Interviewer: The target is a RimJ/RimL family protein N-acetyltransferase from Herbihabitans rhizosphaerae: MTDGVVTLRRWRAGDADLALRIVLESMDHLRPWMVWAEGYDARAAAEFVATCERNWTSGQTFDYQIVVSDVVVGCASLMRRGDPRGMETGYWLHPAHTGHGYATTAAKALTDEAFRLSTVDSVEIVHEIENHPSEAVPRRLGFTRIGEAKMATPPPVSKDGIGVVWRLERVTAA

The starting binder is a nanobody, numbered sequentially along its chain: QVQLVESGGGLVQPGRSLRLSCAASGYDGDINWMAWYRQAPGKQRELVASIRRSYLLQYADSVKGRFTISRDNGKNTVYLQMNSLKPEDTAVYYCNVNDEDYWGQGTQVTVSS

Modelled complex:
């Protein structure tokens, strides 16, 4: 599988049917942890891709398809987090494509992209505290678990509504 | 054309409650962060509470357990419920969106016996 080069591709308004398909195919994997996944339909998919285009203009959120061998295997995002010196990356994979390092590769690429901006000093990854598989990516990439915070809109399975925050600081050469 | 309009301030006695609201308009993309700041006379503006996207809450240590930030889904409105108010909470309160340098006129909160 060395031919499985990971490419990040922008979501475009014409990709609504693709967005709908990959979310519906991934529903059992997404629903416990992603509030937005419940009841996902064609209207939600159209709104998503339209919002992606507006966000590219505003610079607040950059949403990507994760593509391997011309197959969309998941989604990844790079987004501002309210701190002008920090960004956040997020990701999810279609369940048939987990276990190959694709999320780690996507998150690394987006982290590197964030650090090309001279104003960005750190990147964060956030997951719900009970979502233990989500810890693997930030751990592999050398992020530090810096704390926990209360979630305003916790996922359906979350009892305590606590998010775990992982951070990677820019490495400054002397 | 970004505009931020704060409301809900007033003069109250210690121990009472107030609810602030802020309407944000003129935003075209995601609002990934909304916050309340406050500025007392002679002091720098300080972060009081923030909500990151729809899921992470942060509070200044001085207000934890007493203040609650919330956001109206589908609207660009942020709220601050302030309970058990103390004289040191006296300040002009400002909302902020995406940590950008746009500020409204603020709303005055005065806690005095």
């Amino acid at each position: 599988m060395t031919d499985g080069v990971v490419t990040l591709r922008r979501w475009r308004a014409g990709d609504a049917d693709l967005a709908l398909r990959i979310v519906l195919e991934s529903m059992d994997h997404l629903r416990p942890w992603m509030v937005w996944a419940e009841g996902y339909d064609a209207r939600a998919a159209a709104e998503f891709v339209a919002t992606c285009e507006r966000n590219w203009t505003s610079g607040q959120t950059f949403d990507y398809q994760i593509v391997v061998s011309d197959v969309v295997v998941g989604c990844a995002s790079l987004m501002r987090r309210g701190d002008p010196r920090g960004m956040e990356t997020g990701y999810w994979l279609h369940p048939a494509h987990t276990g190959h390092g694709y999320a780690t590769t996507a998150a690394k690429a987006l982290t590197d992209e964030a650090f090309r901006l001279s104003t960005v000093d750190s990147v964060e990854i956030v997951h719900e505290i009970e979502n233990h598989p989500s810890e693997a990516v930030p751990r592999r990439l050398g992020f530090t678990r810096i704390g926990e915070a209360k979630m305003a809109t916790p996922p359906p399975v979350s009892k305590d509504g606590i998010g775990v925050v992982w951070r990677l600081e820019r490495v400054t050469a002397a | 054309q970004v505009q931020l309009v704060e409301s809900g301030g007033g003069l109250v006695q210690p121990g009472r409650s107030l609810r602030l609201s802020c309407a944000a308009s003129g935003y075209d993309g995601d609002i990934n962060w909304m916050a309340w700041y406050r500025q007392a006379p002679g002091k720098q503006r300080e972060l009081v509470a923030s909500i990151r996207r729809s899921y992470l809450l942060q509070y200044a240590d001085s207000v934890k357990g007493r203040f609650t930030i919330s956001r109206d889904n589908g609207k660009n409105t942020v709220y601050l419920q302030m309970n058990s108010l103390k004289p040191e909470d006296t300040a002009v309160y400002y909302c902020n969106v995406n940590d950008e340098d746009y500020w409204g006129q603020g709303t005055q909160v005065t806690v005095s016996s």

Designer: All structures and binding effects here are computed, not measured, and may be mistaken.

Interviewer: The binder's D99, in CDR3, rests against target G82. Up, down or flat: how does D99G affect predicted binding?

Designer: Up, and this mutant becomes the reference. G99 makes no steady contact, but the binder's R52 trades a salt bridge with target E88 for one with D83, among other shifts. Glycine may help by letting the loop settle more freely.

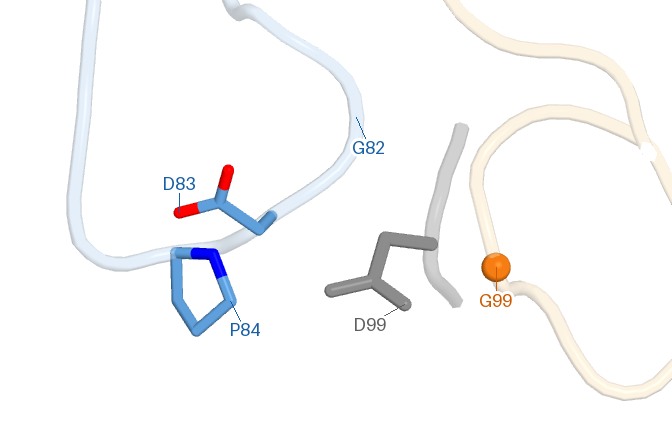
D99G near target G82, D83 and P84, with the old side chain gray, the new residue orange and the target blue. Dashes in these pictures mark polar contacts in a single prediction; a bond that most other predictions lack is treated as absent in the text.

Interviewer: In CDR1, D28 grazes target R54 and S58, while D30 hydrogen-bonds to target N55 and T61. Tell me what D28E/D30E does to affinity.

Designer: Lowers it, in the prediction. E28 only brushes target R54, and E30 keeps N55 but loses T61. Glutamate may be too long to bridge both partners, though the substitutions can't be judged separately.

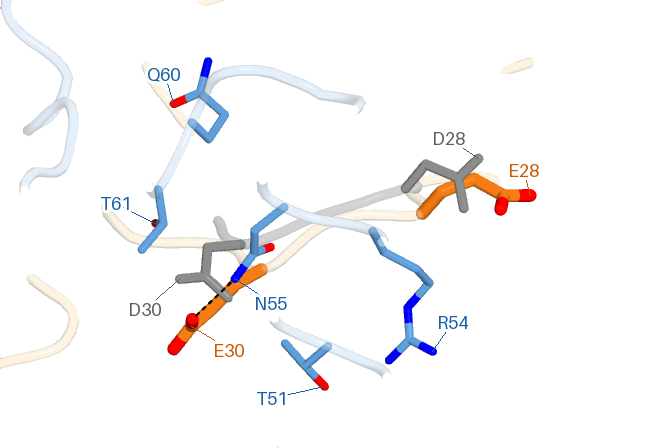
D28E/D30E with target T51, R54, N55, Q60 and T61.

Interviewer: The binder's Y27 skims target Q60, and its N32 hydrogen-bonds to target T61 and the backbones of Q60 and R80. Is Y27E/N32Y harmful or helpful?

Designer: Very harmful, the prediction suggests, with no reliable bound arrangement. I suspect the loss of asparagine's compact hydrogen-bonding group, but Y27E could contribute.

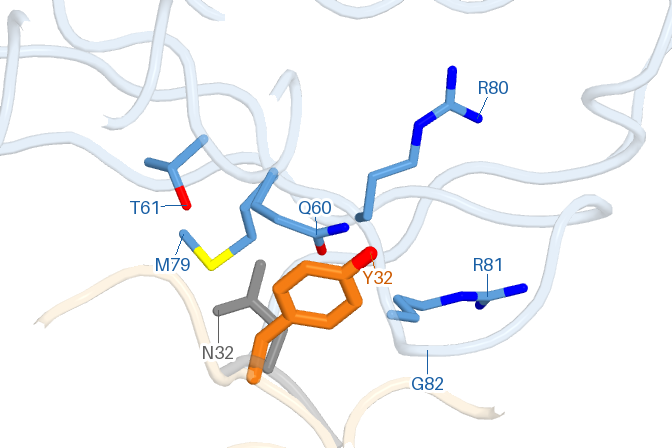
N32Y overlaid on the reference pose, near target Q60, T61 and R80.

Interviewer: D28 has only those light contacts, while Y55, in CDR2, hydrogen-bonds to target E124 and lies against V126, A149 and V165. Does D28I/Y55G send binding up, down or nowhere?

Designer: Up, as modelled, so both join G99 in the reference. I28 leans on target R54, G55 makes a backbone hydrogen bond with target A152, and the binder's L56 picks up target V126. Isoleucine may suit the arginine's hydrocarbon stem, and glycine may make room for L56, but neither earns the credit alone.

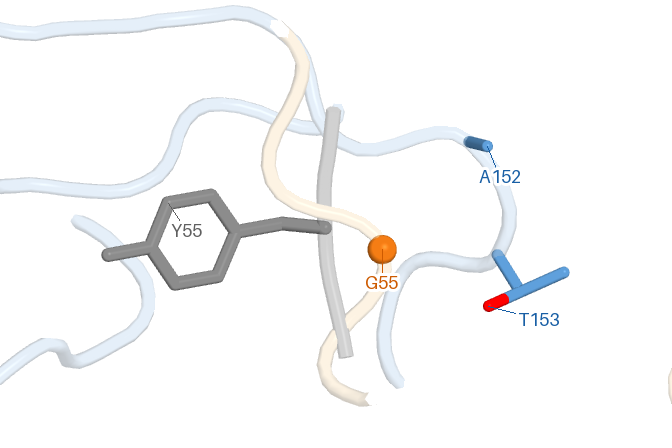
Y55G by target A152 and T153, with the earlier binder overlaid on the new pose.

Interviewer: The binder's D30 still bridges target N55 and T61. What does D30L do to affinity?

Designer: Lowers the predicted affinity sharply. L30 keeps only the backbone hydrogen bond to target N55, and the binder's N32 loses its bond to target R80. Leucine is close to aspartate in shape, so the missing polar group is the likely cause.

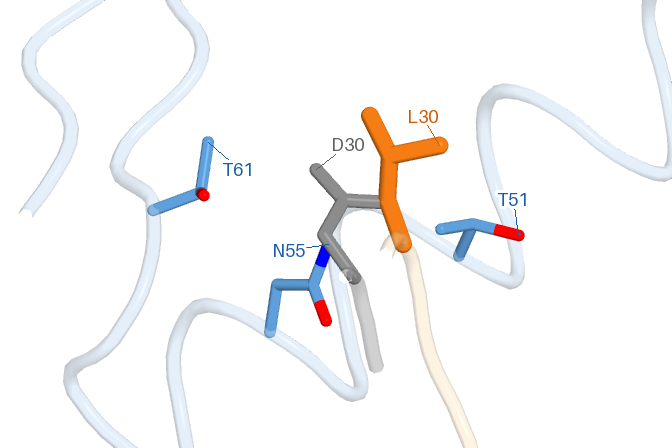
D30L with target T51, N55 and T61.

Interviewer: Take that same bridging D30 together with G99, which just brushes target G82. Does D30Y/G99S help or harm?

Designer: It is expected to harm. The binder shifts, Y30 lies against target F48, and N32 loses its bonds to the target's Q60 and R80 backbones. The ring probably can't fit aspartate's polar niche, though serine may share the blame.

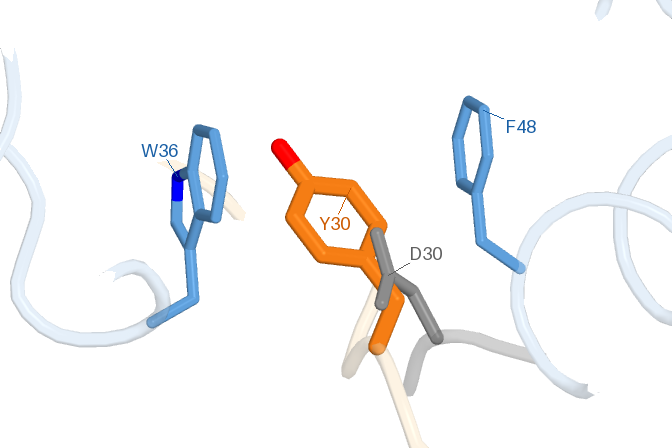
D30Y by target W36 and F48, with the earlier binder overlaid on the new pose.

Interviewer: The binder's L57 pairs its backbone with target K150 and nestles against K150, M151 and A152. Up, down or flat for L57H?

Designer: Far down in the prediction, which finds no convincing placement. A polar, flat ring is presumably a poor replacement for leucine along this largely nonpolar stretch.

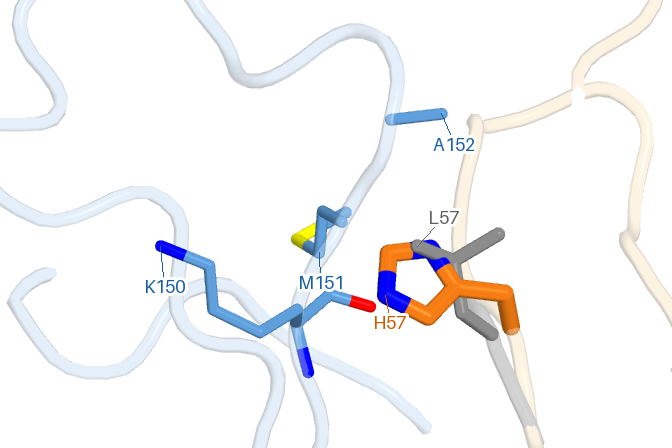
L57H overlaid on the reference pose, beside target K150, M151 and A152.

Interviewer: N98, in CDR3, sits against target Q60. Tell me how N98Y changes affinity.

Designer: It lowers the computed affinity. Y98 bonds to target Q60 through its backbone and spreads over R80, G82, D83 and P84. But the binder moves, and its D30 loses bonds to target N55 and T61 while approaching the like-charged D63. The new contacts seem to come at the cost of better ones.

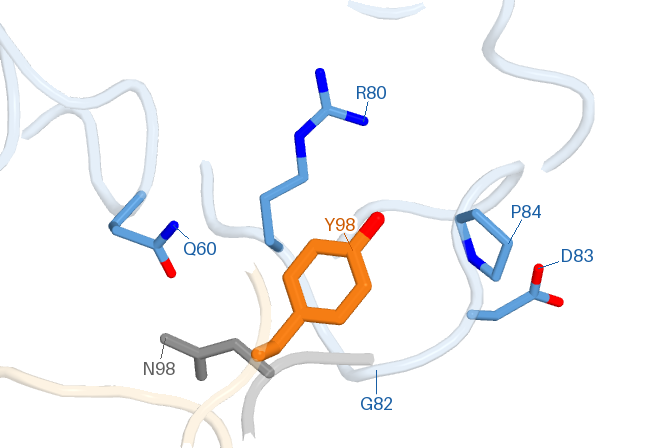
N98Y with target Q60, R80, G82, D83 and P84.

Interviewer: The binder's W33 covers target R81 and G82, and its G55 has the backbone bond to target A152. Is W33Y/G55Y harmful or helpful?

Designer: Strongly harmful, as predicted, and no dependable complex emerges. Earlier designs dock with Y55, which points toward losing tryptophan's broad ring, but this mutant doesn't isolate that.

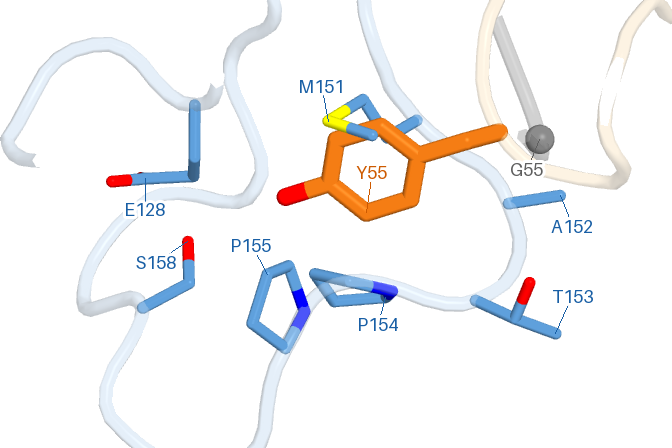
G55Y overlaid on the reference pose, near target M151, A152, T153 and P154.

Interviewer: The binder's I51 scarcely reaches target A152. Is binding up, down or flat with I51E?

Designer: Predicted to go a long way down. E51 does contact target A152, while the binder's D30 loses its bond to target T61. Those changes hardly explain so large a drop. This position usually faces into a nanobody's fold, where a charge could be disruptive.

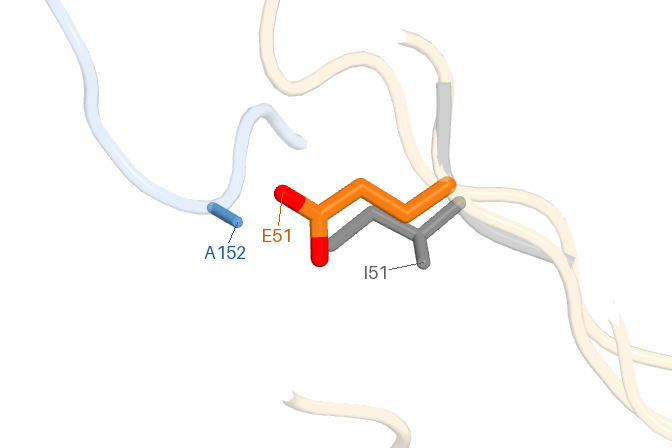
I51E beside target A152.

Interviewer: The binder's S54 grazes target M151, and its N98 rests on target Q60. What does S54Y/N98R do to affinity?

Designer: Greatly lowers the expected affinity, leaving no trustworthy pose to inspect. Both swap a small polar side chain for a large one, so crowding at either is plausible.

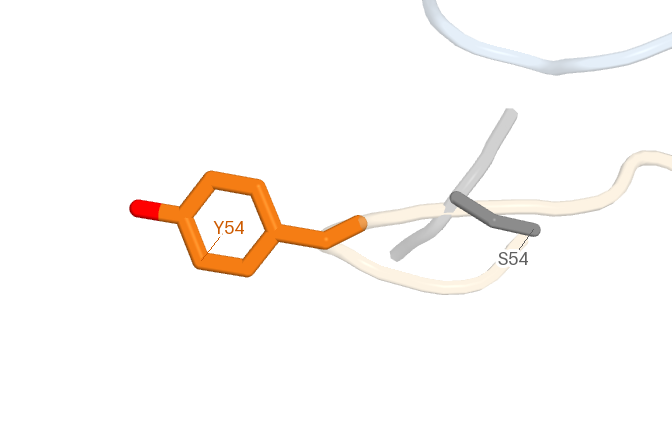
S54Y, with no target residue near enough to draw.

Interviewer: Back to the binder's G99 and its light touch on target G82. Is G99S alone helpful or harmful?

Designer: Harmful, by the prediction. S99 finds no steady partner, and the binder's D30 loses target T61. Glycine does better than both aspartate and serine, which suggests that backbone freedom matters here.

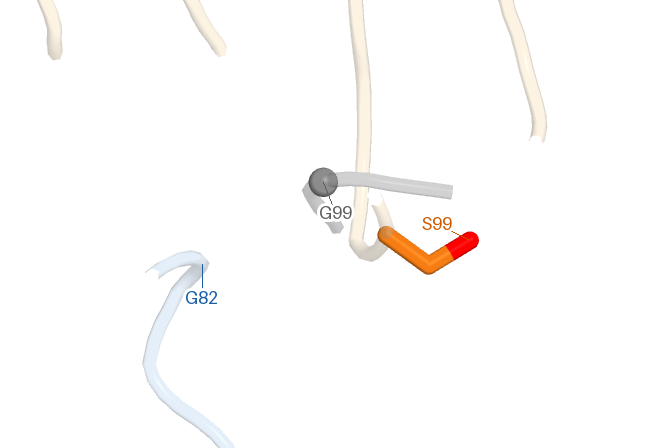
G99S beside target G82.

Interviewer: The binder's N32 links target T61 with the Q60 and R80 backbones. Up, down or flat for N32Y by itself?

Designer: Down, as computed. Y32 touches target T51 and hydrogen-bonds to N55 and T61, but the binder shifts and its D30 loses hold of N55. Tyrosine seems to displace its neighbour. The drop is smaller than with Y27E/N32Y, although that mutant has a different reference.

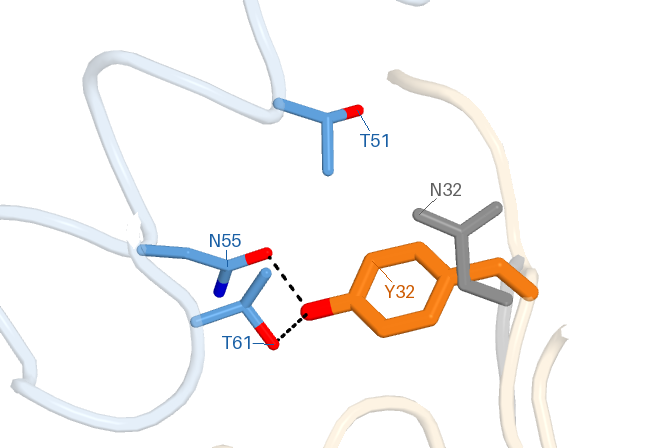
N32Y by target T51, N55 and T61, with the earlier binder overlaid on the new pose.

Interviewer: The binder's L56 sits among target V126, A149, G163 and V165. Tell me what L56D does to affinity.

Designer: Lowers it steeply in the prediction, with no credible docking. Those strand residues form a hydrophobic patch, where aspartate would probably give up its water without gaining a partner for its charge.

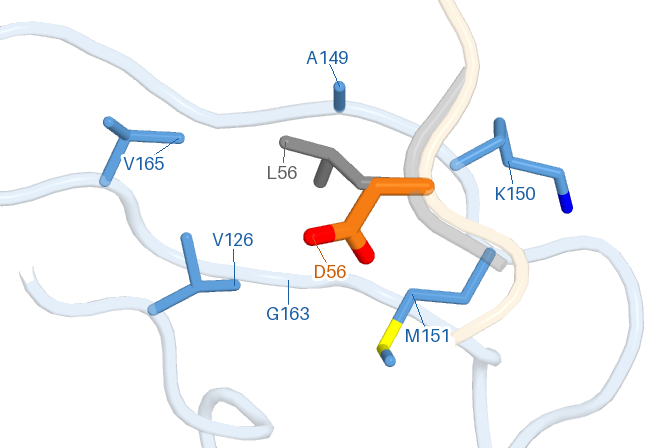
L56D overlaid on the reference pose, among target V126, A149, G163 and V165.

Interviewer: With L56 on that patch and L57 along target K150 to A152, is L56Y/L57V harmful or helpful?

Designer: Predicted to be very harmful, and the binder's placement becomes uncertain. Tyrosine may overfill the patch, or valine may fall short of leucine's reach. The pair can't tell us which.

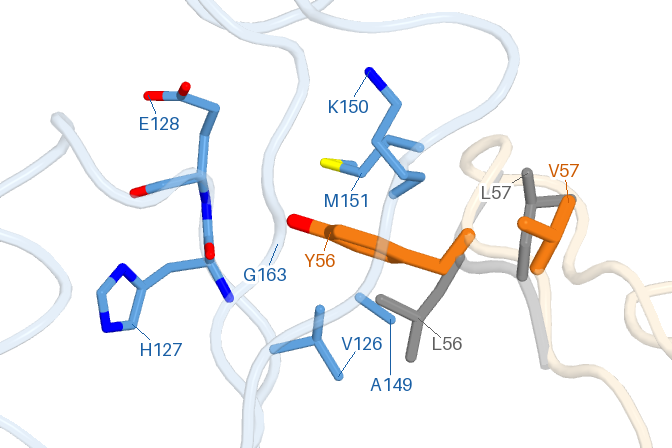
L56Y/L57V overlaid on the reference pose, near target V126, A149, K150 and M151.

Interviewer: The binder's G29 skims target R54, N55 and S58, and its N98 meets target Q60. Up, down or flat with G29W/N98T?

Designer: Far down, as modelled. W29 finds no steady contact, T98 only grazes target Q60, and the binder moves so that D30 loses target N55. Tryptophan may push CDR1 away from the target helix, though N98T could also matter.

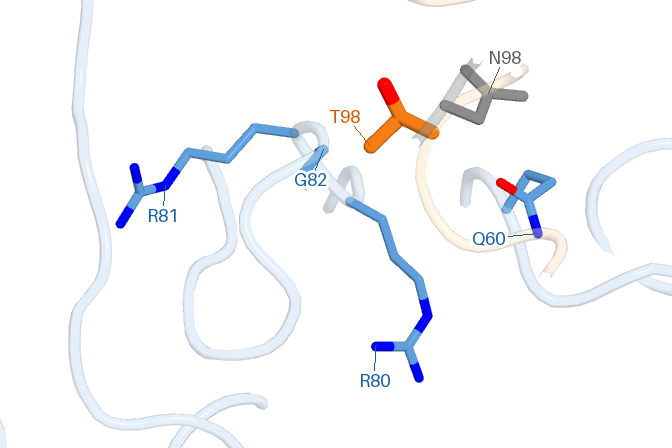
N98T with target Q60, R80, R81 and G82.

Interviewer: The binder's R52 lies against target R81 and forms salt bridges with E88 and E124, while its G55 bonds to target A152. What does R52Y/G55V do to affinity?

Designer: Cuts the predicted affinity severely, with no well-defined complex. Tyrosine can't supply the charge for those salt bridges, and branched valine may strain a backbone suited to glycine. Either could be responsible.

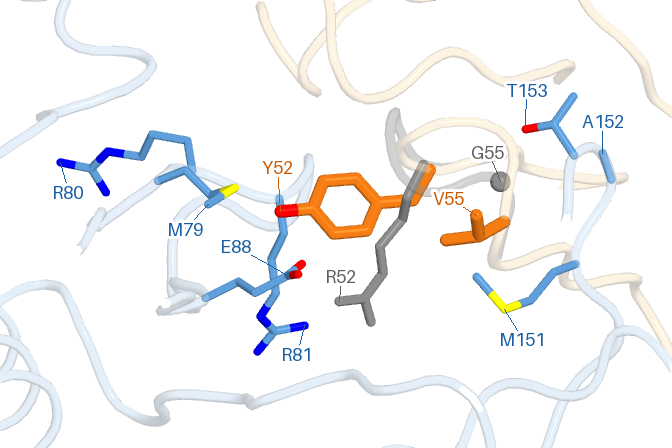
R52Y/G55V overlaid on the reference pose, near target R81, E88, M151 and A152.

Interviewer: Which design comes out best overall?

Designer: D28I/Y55G/D99G, which has a confidently modelled interface and is predicted to bind far better than the start: QVQLVESGGGLVQPGRSLRLSCAASGYIGDINWMAWYRQAPGKQRELVASIRRSGLLQYADSVKGRFTISRDNGKNTVYLQMNSLKPEDTAVYYCNVNGEDYWGQGTQVTVSS

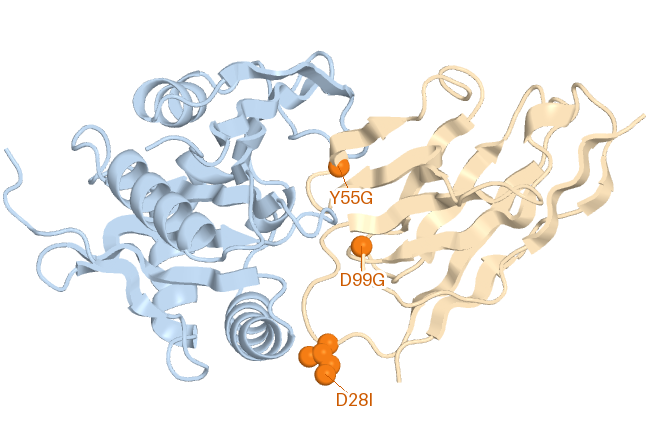
The final complex, with the target pale blue, the binder pale orange and the substitutions D28I/Y55G/D99G as orange spheres.

Interviewer: So what does this target want from a binder?

Designer: In CDR1, the predictions favor short polar side chains: D30 bonding to target N55 and T61, and N32 to T61 and the Q60 and R80 backbones. Beside them, I28 rests on target R54 and W33 on target R81 and G82, though neither is assessed alone.

In CDR2, they favor leucines, with L56 on the target's hydrophobic patch around V126 and L57 along target K150 to A152. The best design also has positive R52 paired with target E88 and E124, and G55 bonded to the target's A152 backbone, both supported only by paired substitutions. In CDR3, they favor a modest N98 against target Q60 and glycine at 99.

They disfavor negative charge at binder positions 51 and 56, histidine at 57, and bulky rings at 32 and 98. New contacts alone aren't enough: every mutant with a readable pose that loosens D30's hold on target N55 or T61 is predicted to bind less well.